A methionine on a β-strand sits in the middle of the site we are looking at, with helices on one side and further strands nearby. It belongs to an acyl-CoA thioesterase from Pseudonocardiaceae, and our binder is a 74-residue minibinder.

Here is the target: MADPRAAHVHRVRVRPVDCDRQGIVHASRYPVFFEAAMVEALRSLLGSYKELEKHGIDFVMAETSIRYLAPARFDDLIRIGVRVRTLGTTTLTMGFDADVDGTPVATGWNRYVSFGTPELRSTPIPEDFRRVLERRPAPGRSATRSVPAPRR

And here is the starting binder: GYTPAFVSKYVHAQYVFRYIEKKGAKDGVLSPKFSVDEITDFLRKLYEKFSDNFKRGDFSDSELEAADEFSKQL

In silico complex, binder last:
């Protein structure tokens, strides 16, 4: 069941190269899967990835944490829900929930620093990016407290 | 060639993933951490070393390989 708070859902078909000798996805592949999911989530939210370049920034990972819950195997379809967890002045934390057919296989988060390429140091997230990353309900959308949401 | 955005993201990802490959998970958790200062210092050094490429906006195949090799020294 997809997390209704997810900004993006990324899908990975597990290949032999992703697996150890027992056919189980190697733990080191999940950081790669989550990075790919993050990139696609940013593309979905901000348009072209080149928008970062235009603002003179890059989002660079400073911290990751991944908890492994159950094995995924060759030919599984891993779904990765991606959501924005927090926004600081110069930081962005993205959360990830990976499942195979609704069974959780990994969960985690990455903390990114907004790195200013002209000044070569951390720099505030541009305001137009911040507005998009905050994911506010659209004005015409009915989001009443009495309507059951698919999220828990 | 390769754009500055691609090169910085690629080299940073390779740096992080090499570290992860060596460290592995412990008790079902993988949690590598870099301080803000460490990761920004890494990127600053990369941009300074390849400043002509970043200003020009282009890296050749061999220049991308050189950037990745440089990152292994950091």
């Amino acid at each position: 069941m997809a997390d209704p708070r997810a900004a993006h859902v990324h899908r990975v078909r597990v290949r032999p190269v992703d697996c150890d000798r027992q056919g189980i996805v190697h733990a080191s592949r999940y950081p790669v899967f989550f990075e790919a999911a993050m990139v696609e989530a940013l593309r979905s939210l901000l348009g072209s990835y080149k928008e970062l370049e235009k603002h003179g920034i890059d989002f660079v990972m400073a911290e990751t944490s991944i908890r492994y819950l159950a094995p995924a195997r060759f030919d599984d379809l891993i779904r990765i829900g991606v959501r924005v967890r927090t926004l600081g002045t110069t930081t962005l934390t993205m959360g990830f929930d990976a499942d195979v057919d609704g069974t959780p296989v990994a969960t985690g988060w990455n903390r990114y620093v907004s790195f200013g390429t002209p000044e070569l140091r951390s720099t505030p997230i541009p305001e137009d990016f911040r507005r998009v990353l905050e994911r506010r309900p659209a004005p015409g959308r009915s989001a009443t407290r009495s309507v059951p949401a698919p999220r828990r | 060639g390769y754009t500055p955005a691609f090169v910085s993201k690629y080299v940073h990802a390779q740096y992080v993933f090499r570290y992860i490959e060596k460290k592995g998970a412990k008790d079902g958790v993988l949690s590598p951490k870099f301080s803000v200062d460490e990761i920004t210092d890494f990127l600053r050094k990369l941009y300074e070393k390849f400043s002509d490429n970043f200003k020009r906006g282009d890296f050749s195949d061999s220049e991308l390989e050189a950037a990745d090799e440089f990152s292994k020294q950091l």

Every structure and every effect on binding here is computed rather than measured. Each variant makes one substitution in the best design so far, which we call the template.

## Variant 1: E48→Q

Predicted affinity for the E48→Q variant goes down. This substitution removes a negative charge from the binder's second helix while keeping roughly the same shape. Neither version can be placed reliably on the target, so contacts offer no explanation, and we keep the glutamate.

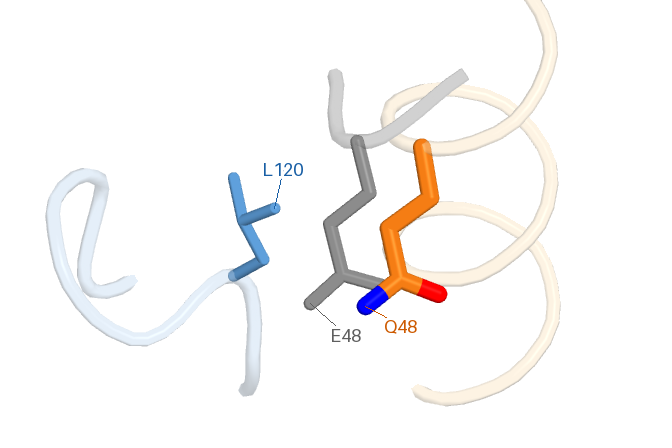
E48→Q near target L120, with the old binder laid onto the new pose; in all close-ups the old side chain is gray, the new one orange and target residues blue. Each close-up shows one of several predicted models, with close polar atoms joined by dashes; the discussion ignores those that don't recur across predictions.

## Variant 2: F34→M

In silico, the F34→M variant's affinity declines relative to the template. On the binder's strand, a rigid aromatic ring gives way to a flexible side chain. The binding mode is uncertain before and after, so we cannot say what the ring contributes. F34 stays.

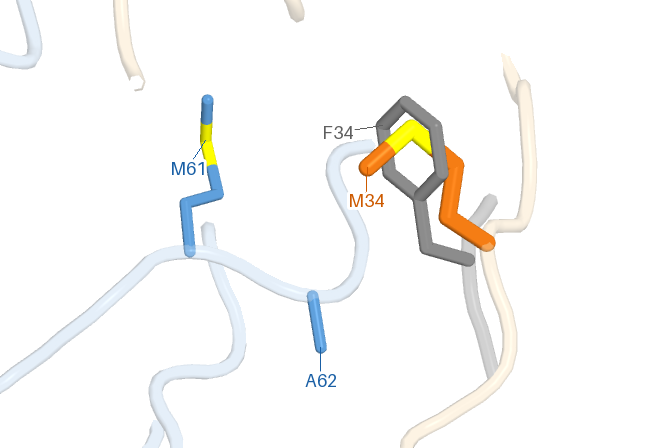
F34→M, with target M61 and A62.

## Variant 3: L30→F

The L30→F change is predicted to hurt binding. Here the same strand receives a bulkier hydrophobic residue. Again there is no dependable picture of either complex to tell us why, and we retain leucine.

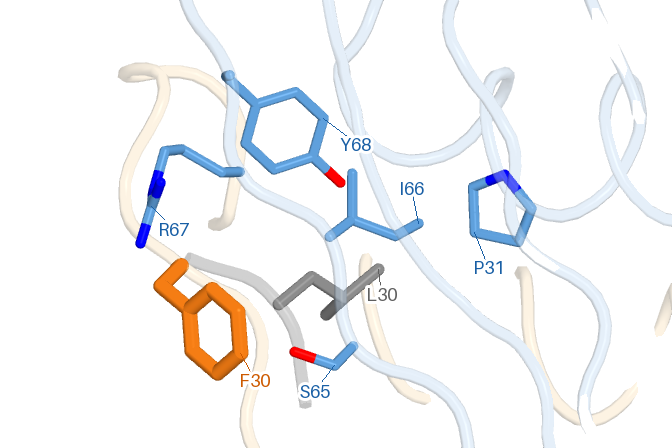
L30→F, with target P31 and the stretch from S65 to Y68.

## Variant 4: V16→Y

V16→Y leaves modelled binding to the target about unchanged. Unlike the template, this variant does settle into a defined position. Its tyrosine, on the binder's first helix, rests against target M61 and T64 and hydrogen bonds to the T64 backbone. Those contacts bring no clear advantage, so the starting design remains our template.

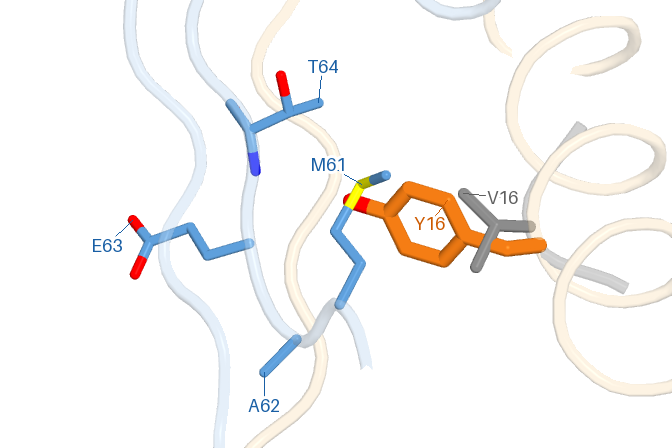
V16→Y, beside target M61 through T64.

## Variant 5: Y47→R

Per the model, Y47→R probably lowers affinity for the target. An aromatic residue in the binder's second helix becomes a long, positively charged one. Losing a flat packing surface might matter, but neither complex is reliable enough to show it. We keep tyrosine.

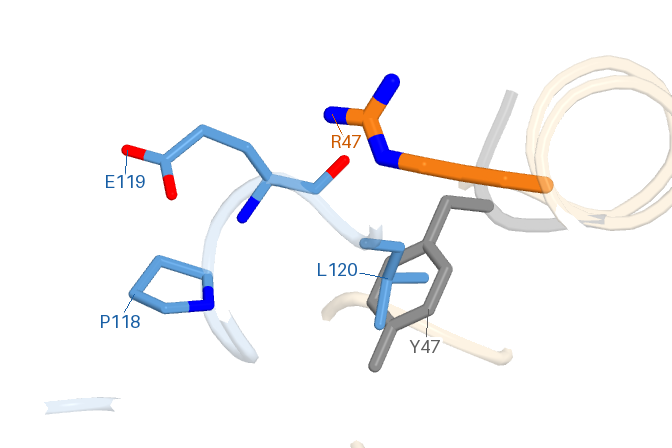
Y47→R near target P118, E119 and L120, with the old binder laid onto the new pose.

## Variant 6: R44→P

On this prediction, R44→P would make binding weaker. We have no trustworthy contacts for either version. Proline lacks the backbone hydrogen that helical bonding needs, so it may disturb the binder's second helix. Arginine remains.

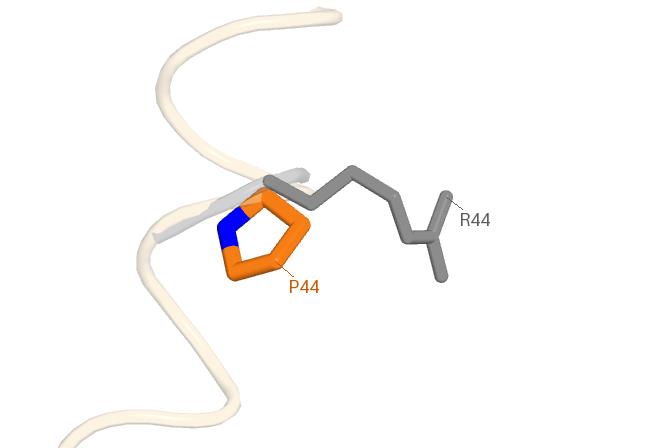
R44→P, with the old binder laid onto the new pose and no target residue close enough to draw.

## Variant 7: A13→N

Predicted affinity for the A13→N variant goes up. The binder now has a well-defined position, with the asparagine on its first helix just grazing target E35. An amide is a plausible partner for that acidic side chain, though so light a contact hardly explains the gain alone. This becomes our template.

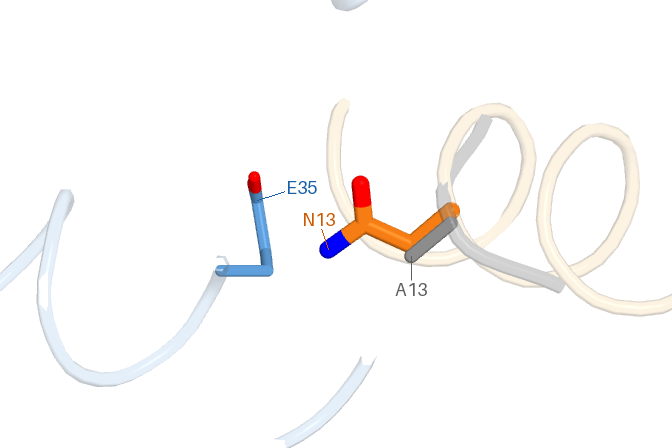
A13→N, with target E35.

## Variant 8: P32→F

In silico, the P32→F variant's affinity improves greatly over the template. The proline on the binder's strand already contacts target T64 and shares a backbone hydrogen bond with it. Phenylalanine preserves both interactions and also lies against target A62.

Elsewhere, binder H12, I20 and L30 lose their packing against target M61, T64 and I66, respectively, and binder K33 approaches the similarly charged target R111. The likely compensation is that phenylalanine suits an extended strand better than proline and covers more of the target. We carry it forward.

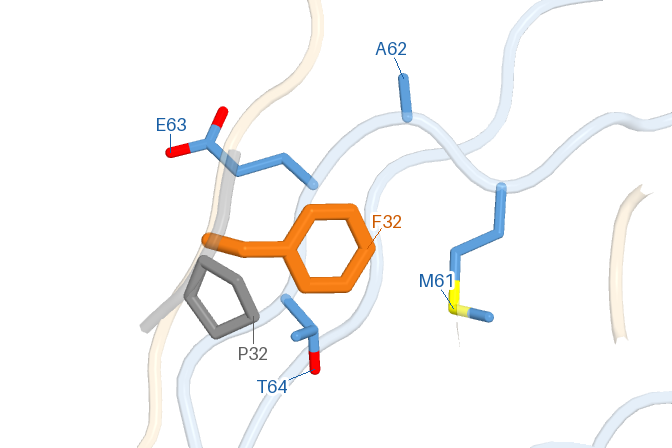
P32→F, alongside target M61 through T64.

## Variant 9: F17→P

The F17→P change is expected to hurt binding. From the binder's first helix, phenylalanine spreads across target P31, V32, E35 and M61, whereas proline only brushes V32. The hydrogen bond that binder N13 now makes to target E35 also disappears. Despite new contacts elsewhere, proline probably both uncovers a largely hydrophobic patch and strains the helix. F17 stays.

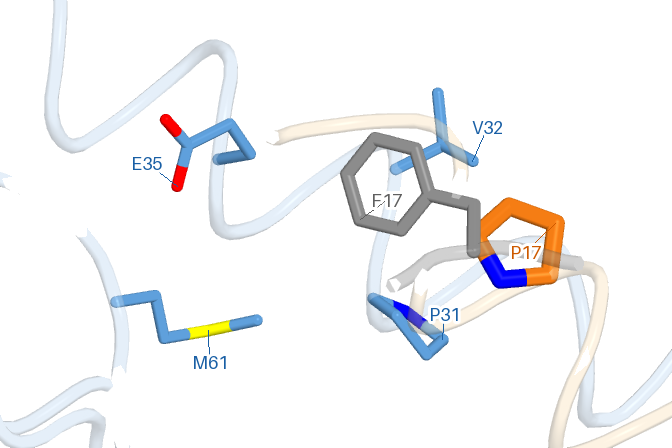
F17→P, with target P31, V32, E35 and M61.

## Variant 10: S8→L

S8→L strengthens predicted binding to the target. Serine, in the binder's first helix, has no persistent partner, but leucine reaches T117 in a target loop. Binder R44 also comes to rest against target L120. The longer, nonpolar side chain seems to fill out this edge of the interface, and it joins the template.

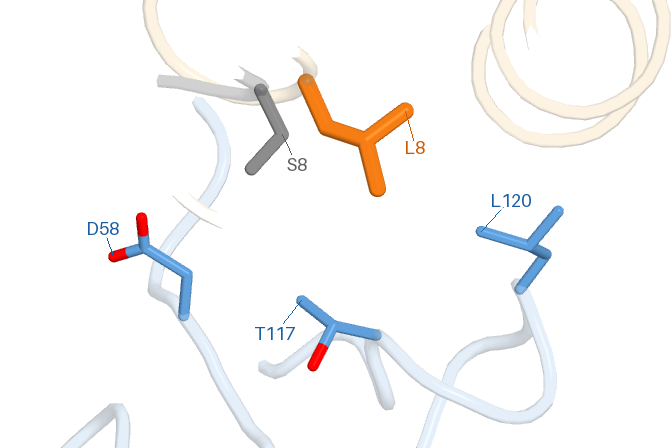
S8→L, with target D58, T117 and L120.

## Variant 11: I39→A

Per the model, I39→A probably lowers affinity for the target, and by a large margin. Isoleucine in the binder's second helix nestles against target A62 and F115. With alanine, the binder can no longer be placed with confidence. That suggests hydrophobic bulk here helps anchor the interface, and we keep I39.

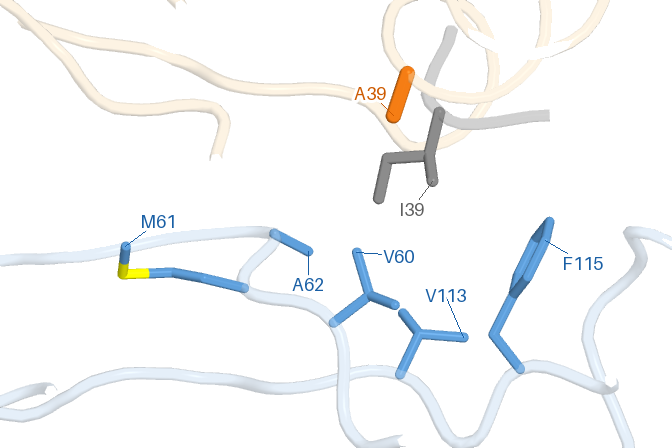
I39→A near target A62, V113 and F115, with the variant laid onto the earlier design's pose.

## Variant 12: A5→T

On this prediction, A5→T would make binding much weaker. Alanine, early in the binder's first helix, sits against target E53, and with threonine the whole binding mode becomes uncertain. The branched side chain may crowd a close fit, or simply suit the helix less well. Alanine remains.

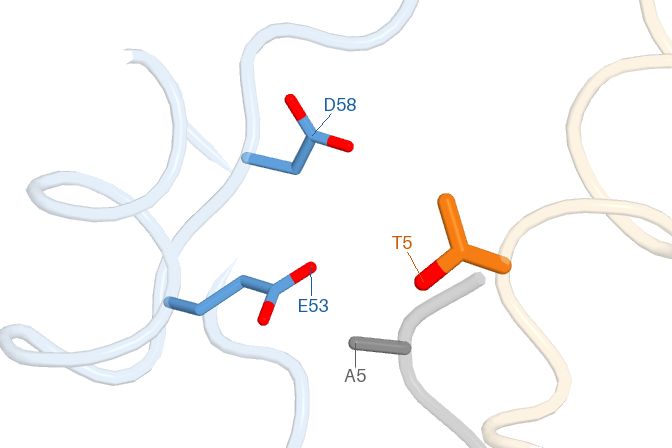
A5→T near target E53 and D58, with the variant laid onto the earlier design's pose.

## Variant 13: E21→H

Predicted affinity for the E21→H variant stays about the same. Glutamate in the binder's first helix leans on target S28. Histidine keeps that contact and adds a hydrogen bond to the serine. Such a bond may merely replace one made with water, which would explain the lack of benefit. The template keeps E21.

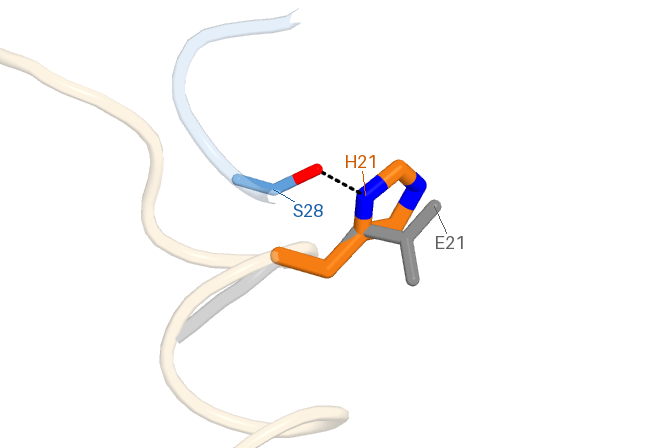
E21→H, with target S28.

## Variant 14: E21→L

In silico, the E21→L variant's affinity declines sharply relative to the template. Leucine scarcely reaches target S28. Binder K9 and F17 lose their packing against target D58 and M61, respectively, and binder N13 loses its hydrogen bond to target E35, although binder T40 gains contact with target R121. Since histidine is tolerated, polarity seems to matter more here than negative charge. We again keep glutamate.

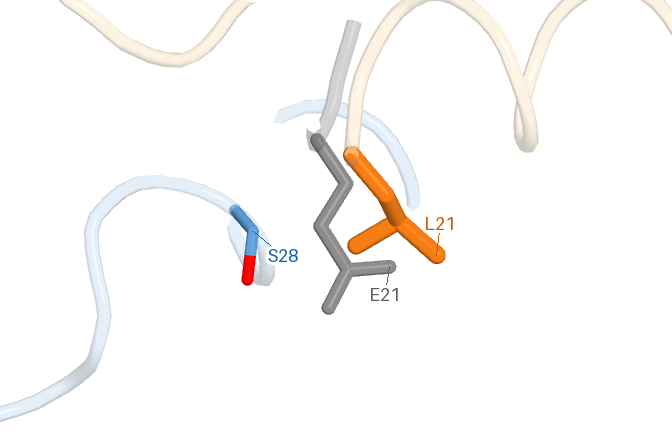
E21→L, with target S28.

## Variant 15: I20→L

The I20→L change helps computed binding. Both isomers, on the binder's first helix, lie against target P31, so the contacts do not explain the difference. Leucine branches farther from the backbone and generally fits a helix better, which may be the reason. It enters the template.

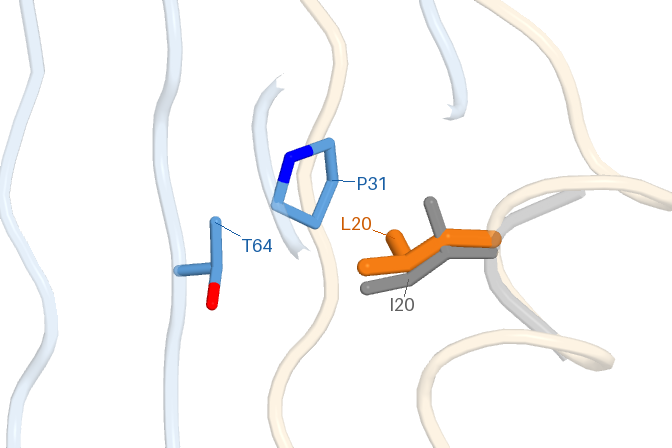
I20→L, with target P31 and T64.

## Variant 16: K33→R

K33→R leaves predicted binding to the target essentially unchanged. Lysine on the binder's strand lies along target E63. Arginine does too and adds a salt bridge with it, but its charge also sits close to target R111. Attraction and repulsion may roughly cancel, and we stay with lysine.

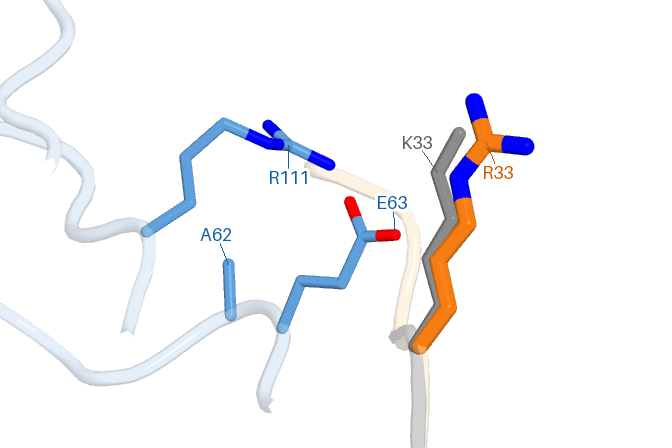
K33→R, with target A62, E63 and R111.

## Variant 17: L20→A

Per the model, L20→A probably does not alter affinity for the target. Alanine still contacts target P31. Around target M61, binder F17 and F32 lose contact, while binder H12 trades a hydrogen bond for packing. Alanine and leucine both favor helices, which fits the idea that helical preference matters more than size here. L20 stays.

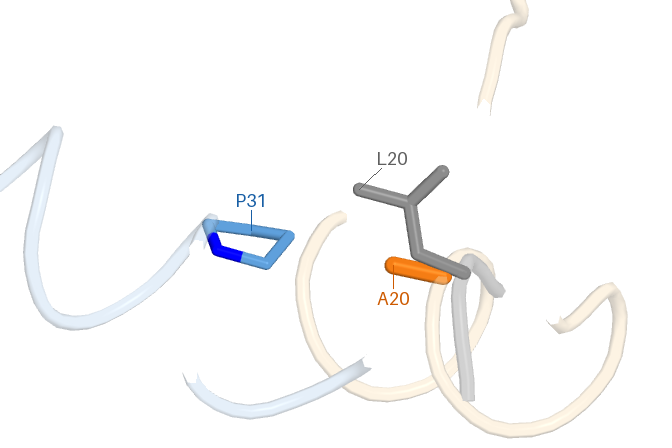
L20→A, with target P31.

## Variant 18: N13→M

On this prediction, N13→M would make binding weaker. Asparagine in the binder's first helix both touches target E35 and hydrogen bonds to it. Methionine lies against target E35 and M61 but gives up that bond. Binder V16 and F17 also lose contact with M61, while binder H12 gains it and binder L20 reaches target T64. With asparagine ahead of both alanine and methionine, a polar partner for E35 seems preferable, and we keep it.

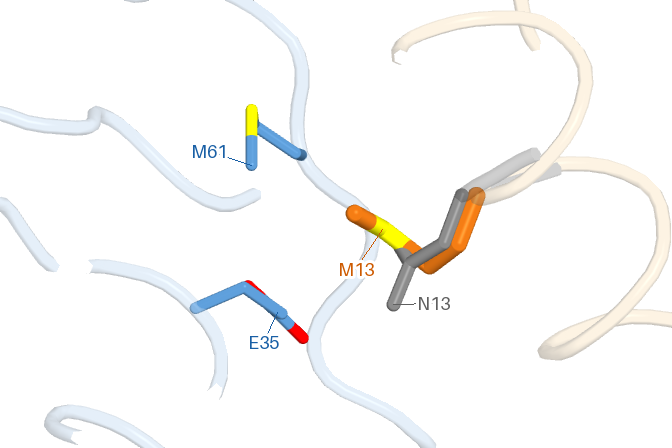
N13→M, with target E35 and M61.

## What this target wants

The best design overall carries S8→L/A13→N/I20→L/P32→F. Its predicted binding is far better than that of the starting design, and its interface is modelled with confidence.

Here is its sequence: GYTPAFVLKYVHNQYVFRYLEKKGAKDGVLSFKFSVDEITDFLRKLYEKFSDNFKRGDFSDSELEAADEFSKQL

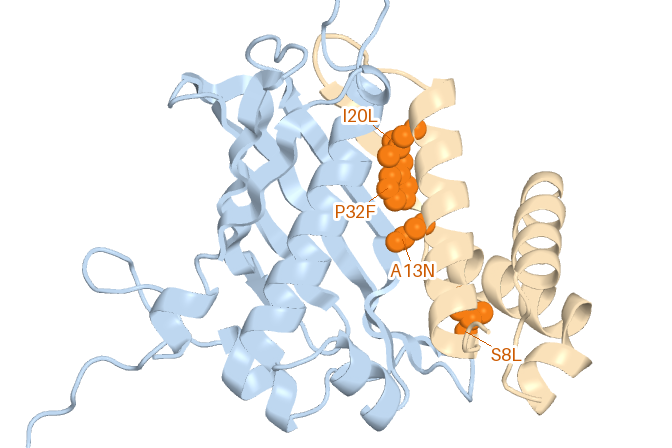
The whole final complex, with the target pale blue, the binder pale orange and the side chains that differ from the start as orange spheres.

The predictions favor a binder strand that pairs with the target's strand. Binder G28, L30, F32 and F34 make backbone hydrogen bonds to target Y68, I66, T64 and A62, respectively. The largest predicted gain comes within this stretch, from phenylalanine in place of proline at position 32.

They also favor hydrophobic support from the first two helices. On the first, binder F17 covers the patch around target P31, V32 and M61, and binder L8 reaches target T117. Position 20 does well with leucine or alanine. On the second, binder I39 meets target A62 and F115, while binder R44 and Y47 rest against target L120.

The preferred polar contacts gather around target E35, which accepts a hydrogen bond from binder N13. Binder K9 forms salt bridges with target E35 and D58, though no variant tests it. Facing target S28, binder position 21 favors a polar residue such as glutamate or histidine.

Finally, the predictions argue most strongly against shrinking binder I39 to alanine, enlarging A5 to threonine, or putting leucine at position 21. They also disfavor proline at helical positions 17 and 44. And an added hydrogen bond or salt bridge need not improve predicted affinity, so judge each one by its surroundings.